Designing a nanobody against the secretion protein Hcp

The target is Hcp, the needle protein of a type VI secretion system from Cytophagales; the sequence used may cover just one domain. The binding site spans several β-strands and their adjoining loops, where small nonpolar side chains lie among glutamates and lysines.

Target sequence: MASFSAVFSAAGSEECEVVSCNYSFNQTTDDKGRPSSVVQGGTIKCTIVSTDSTKLISWMLDPYKRADGKIVFKRADQDSKMKEIDFKEAYCVSYTENFDARGDQTQASMTLSLVISANKIDVNGATLDNKWV

Starting nanobody sequence: QVQLQESGGGLVQAGGSLRLSCAASRSFDDILRTNWYRQPPGMQRELVATIYLLGTINYADSVKGRFTISRDRARNTVYLQMNSLKPEDTGVYYCNARVWEYGEGRWEDYWGQGTQVTVSS

Residues are numbered sequentially along each chain, not by an antibody scheme. Every complex described here is a model, and every binding outcome is predicted rather than measured.

In the starting design, CDR2 places Leu54 against Hcp Val7, Glu15, Lys70 and Val72, while residues 53 to 56 make backbone hydrogen bonds to Hcp Glu15. In CDR1, Leu32 meets Hcp Val7 and Glu17, and Asp29 forms a salt bridge with Hcp Lys74. CDR3 sets Trp100, Tyr102 and Trp107 on the target and pairs Arg98 with Hcp Glu17. Each variant changes the nanobody and is compared with the current lead, initially this design.

The first variant, Y52I+L54H, is strongly disfavored by the calculation. It yields no reliable binding pose, so only the old contacts can guide interpretation. Isoleucine cannot supply the hydrogen bond from Tyr52 to Hcp Glu14, and histidine brings polarity to a position facing two target valines. Either change could be responsible.

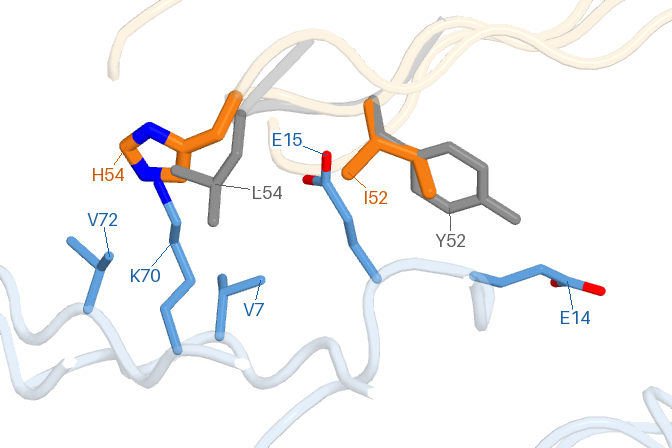
Y52I+L54H is overlaid on the earlier pose near Hcp Val7, Glu14, Glu15 and Val72, with old side chains gray, new ones orange and target residues blue. The close-ups each come from a single predicted structure, whose polar contacts are dashed; the text counts only contacts that most of the models share.

W100F is favored and becomes the current lead. The smaller ring keeps the contacts with Hcp Phe4 and Ser5. Elsewhere, Leu53 gains contact with Hcp Val7, and Tyr102 with Hcp Ser3 and Phe4, although the Asp29 salt bridge and a hydrogen bond from Tyr102 to the Hcp Ala76 backbone are lost. Phenylalanine may let the surrounding loops settle more closely.

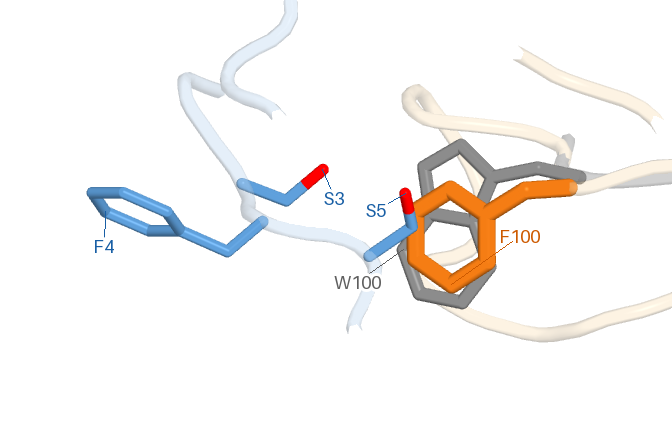
W100F is shown beside Hcp Ser3, Phe4 and Ser5.

L54F+N58K is also favored, and both changes are carried forward. Phe54 retains the contacts of leucine and extends to Hcp Ser9. Where Asn58 only grazes Hcp Glu14, lysine lies against it and forms a salt bridge. Broader packing and charge pairing could each contribute, despite the loss of contact between Tyr102 and Hcp Phe4.

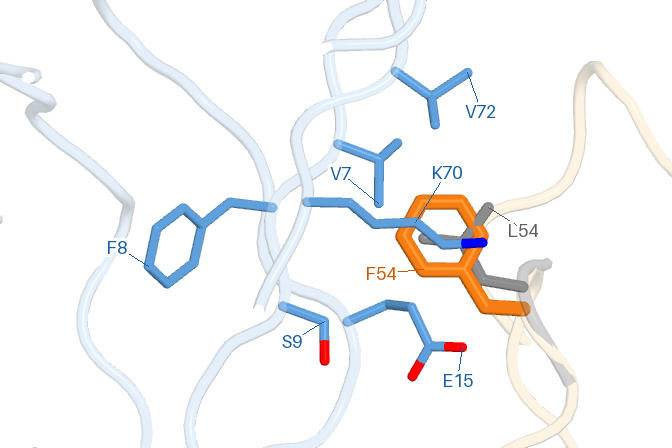
L54F is shown among Hcp Val7, Ser9, Glu15, Lys70 and Val72.

F54I+F100H is heavily disfavored, leaving no dependable model of the complex. A branched side chain replaces the ring over Hcp Val7 and Val72, and a polar ring replaces the one beside Hcp Phe4. Packing may suffer at either site.

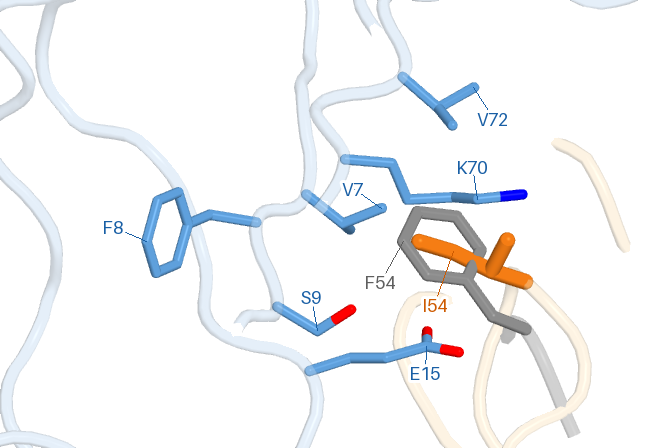
F54I is shown with Hcp Val7, Ser9, Glu15 and Val72.

With L32K+G103T, the design is again strongly disfavored, and its placement is uncertain. In the lead, Leu32 touches Hcp Val7, Glu15 and Glu17. Lysine might seem suited to the glutamates, but it would also put a charge against valine. Gly103 scarcely meets Hcp Ser3, though replacing it could restrict the shape of CDR3.

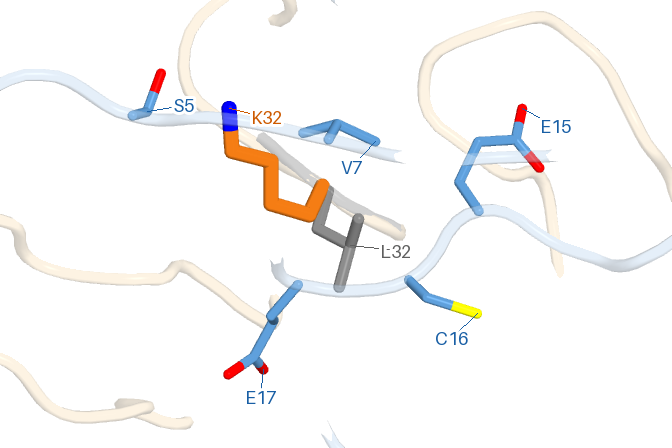
L32K is overlaid on the earlier pose near Hcp Val7, Glu15 and Glu17.

L53Q+F54S is disfavored by a wide margin, and no credible pose emerges. Both original side chains rest on Hcp Val7, so polar replacements probably remove much of the nonpolar surface that CDR2 offers the strands.

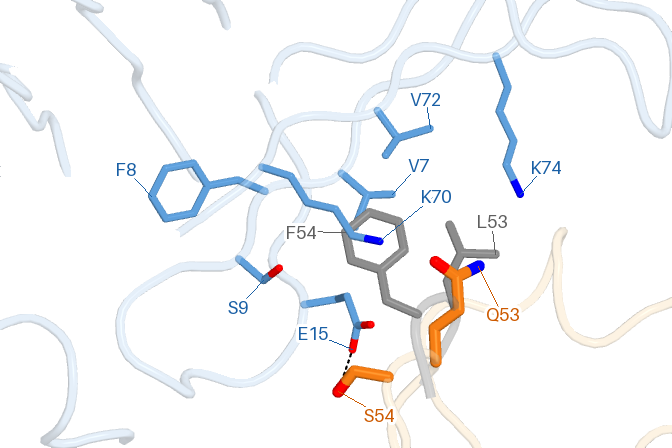
L53Q+F54S is shown with Hcp Val7, Glu15, Lys70 and Val72.

For L32K+F54W, the result is likewise strongly disfavored, with no trustworthy complex. Tryptophan may be too large for the space Phe54 fills. Lysine at position 32 has now appeared in two such variants, which casts suspicion on it without isolating its effect.

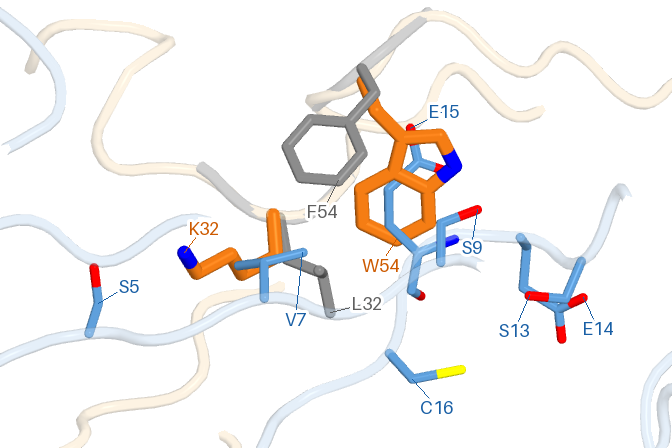
L32K+F54W is overlaid on the earlier pose near Hcp Val7, Ser9 and Glu15.

F100L+W107I is sharply disfavored and cannot be placed reliably. In the lead, Phe100 and Trp107 together cover Hcp Phe4, Ser5, Val7 and Glu17. Both replacements are hydrophobic, suggesting that size or ring shape matters at one or both positions.

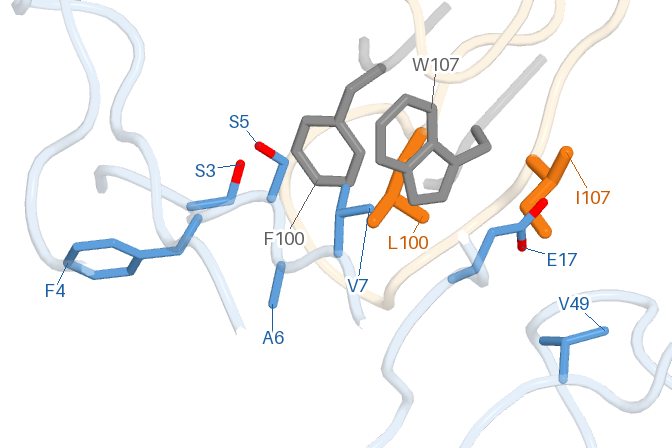
F100L+W107I is overlaid on the earlier pose near Hcp Phe4, Ser5, Val7 and Glu17.

The single change Y102N is disfavored. Tyr102 lies against Hcp Arg75 and Ala76 and makes a backbone hydrogen bond to Hcp Ser3, whereas asparagine keeps only the Ala76 contact. Phe100 now also reaches Hcp Ala76, but this apparently does not make up for the missing ring.

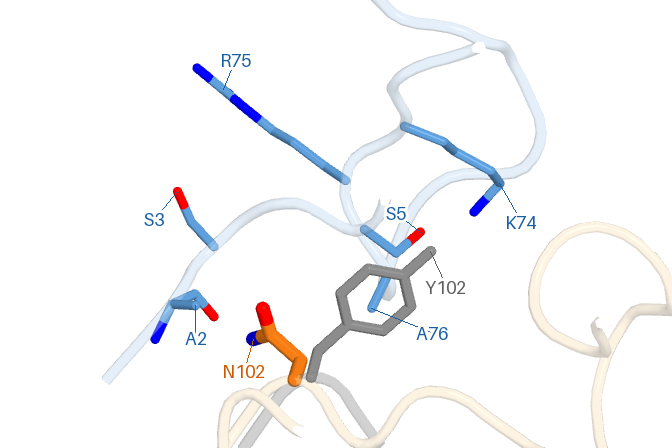
Y102N is shown beside Hcp Ser3, Arg75 and Ala76.

Y52R+Y102Q is strongly disfavored, and the binding mode is unresolved. Arginine offers a complementary charge where Tyr52 meets Hcp Glu14 and Glu15, yet that does not rescue the pair. Its long side chain may fit poorly, or losing the Tyr102 ring may again be costly.

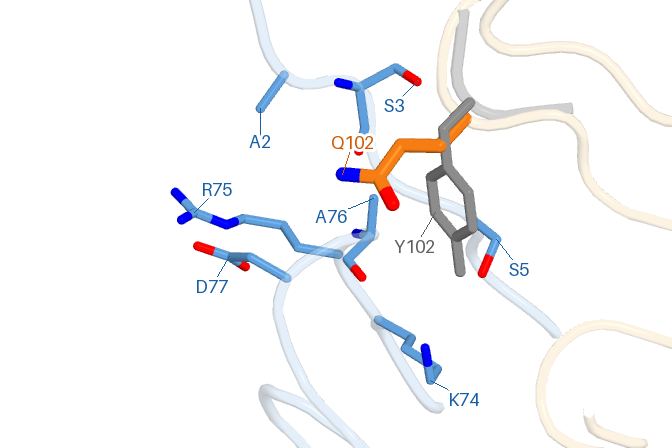
Y102Q is overlaid on the earlier pose near Hcp Ser3, Arg75 and Ala76.

Y52G+D109N is favored by the calculation, making it the current lead. Glycine gives up nearly all the packing of Tyr52, and Lys58 packs less against Hcp Glu14 while keeping its salt bridge. However, Arg33 in CDR1 gains a hydrogen bond to the Hcp Glu15 backbone, perhaps because removing the ring makes room. Position 109 has no persistent target contact before or after, but removing its negative charge could also help.

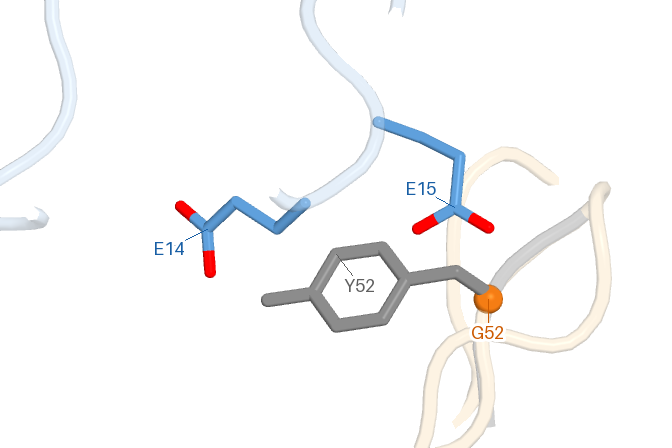
Y52G is shown next to Hcp Glu14 and Glu15.

F54L+F100Y is heavily disfavored, with no convincing pose. Leucine at position 54 is compatible with the starting complex, so suspicion falls on the added hydroxyl near Hcp Phe4 and Ser5. The surroundings of position 54 have since changed, however, and the two effects cannot be separated.

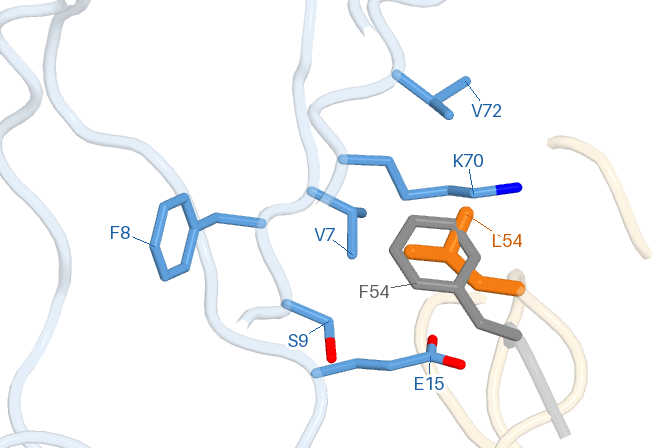
F54L is shown among Hcp Val7, Ser9, Glu15 and Val72.

E104A is essentially neutral and is not retained. Neither side chain at this CDR3 position makes lasting contact with Hcp, consistent with the lack of effect.

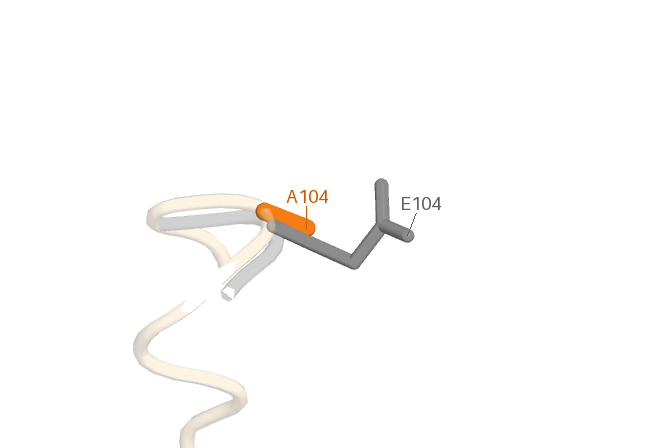
E104A is shown with no target residue close enough to draw.

L53F+F100I comes out disfavored. Phe53 keeps the contacts of leucine and adds Hcp Val72, but Ile100 loses Hcp Phe4 and touches only Ser5. Nearby in CDR2, Phe54 gains Hcp Phe8 and Thr56 loses Hcp Glu14. The lost aromatic contact at position 100 may outweigh the gains.

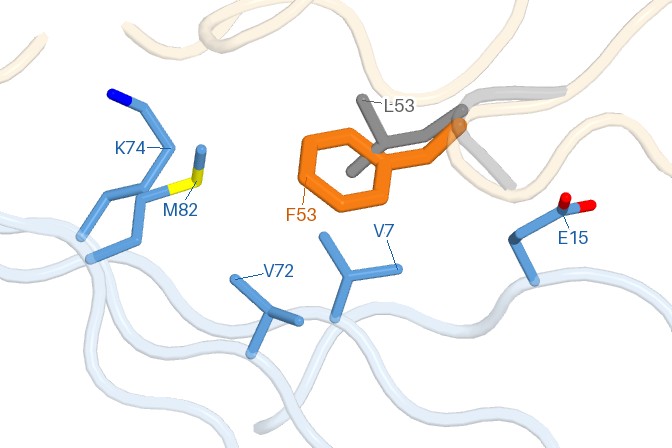
L53F is shown with Hcp Val7, Glu15, Val72 and Lys74.

D30W is disfavored by the calculation. Asp30 in CDR1 forms a salt bridge with Hcp Lys74, while tryptophan instead spreads across Hcp Ala6, Val7, Val72 and Lys74. The charge pair appears to be worth more here than the broader contact.

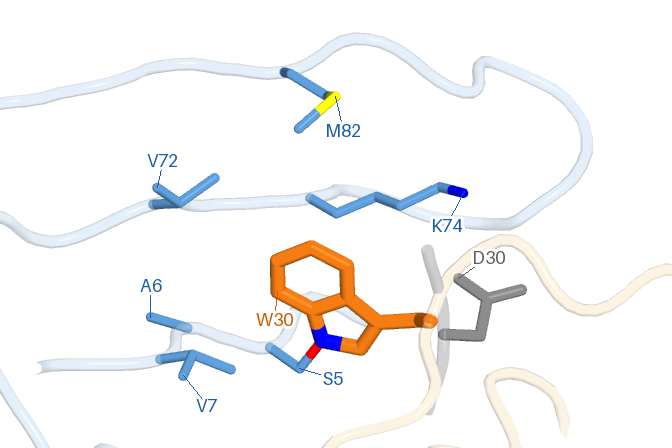
D30W is shown beside Hcp Ala6, Val7, Val72 and Lys74.

F100N is strongly disfavored and leaves the nanobody without a well-defined pose. Because this change is made alone, the result can be assigned to position 100. A small polar amide probably cannot replace the ring against Hcp Phe4 and Ser5.

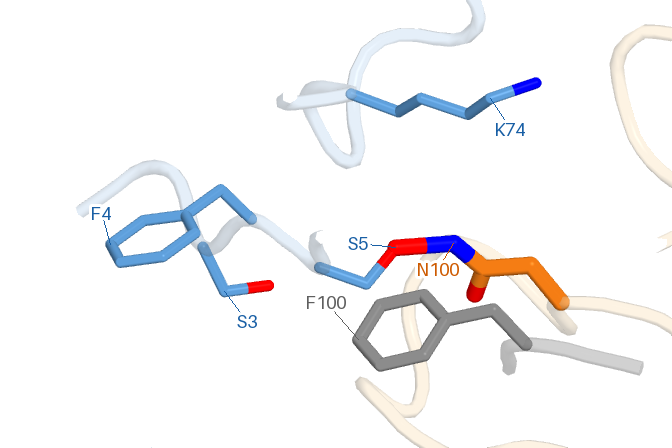
F100N is shown near Hcp Ser3, Phe4 and Ser5.

The best design overall carries Y52G+L54F+N58K+W100F+D109N. The calculation strongly favors it over the starting nanobody and models its interface with confidence.

Final nanobody sequence: QVQLQESGGGLVQAGGSLRLSCAASRSFDDILRTNWYRQPPGMQRELVATIGLFGTIKYADSVKGRFTISRDRARNTVYLQMNSLKPEDTGVYYCNARVFEYGEGRWENYWGQGTQVTVSS

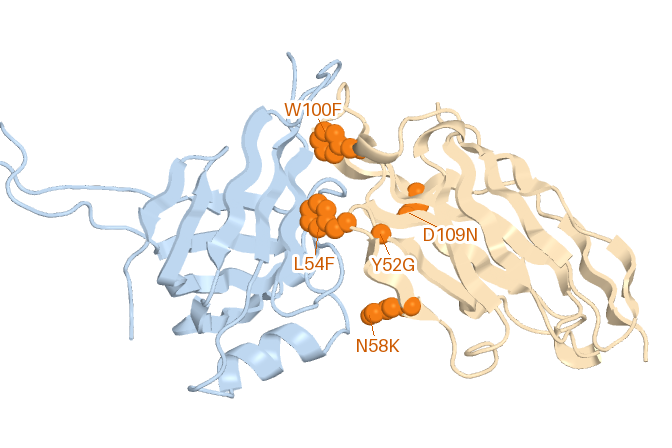
The final complex is shown with Hcp pale blue, the nanobody pale orange and the side chains that differ from the start as orange spheres.

Against this target, the predictions favor nonpolar packing bordered by polar partners. Leu32, Leu53, Phe54 and Trp107 gather on Hcp Val7, with Phe54 also covering Hcp Val72. Phenylalanine is the preferred residue among those tried at position 100, against Hcp Phe4, and tyrosine is preferred to asparagine at position 102, beside Hcp Arg75 and Ala76. The CDR2 backbone and Arg33 make hydrogen bonds to Hcp Glu15, possibly helped by glycine at position 52. Asp30, Lys58 and Arg98 supply opposite charges for Hcp Lys74, Glu14 and Glu17, respectively.

The predictions argue against a small polar residue at position 100 and against trading the Asp30 salt bridge for bulk. They also discourage polar or charged side chains at positions 32, 53 and 54, and aliphatic replacements for the CDR3 rings, although that evidence comes from paired changes and is less certain.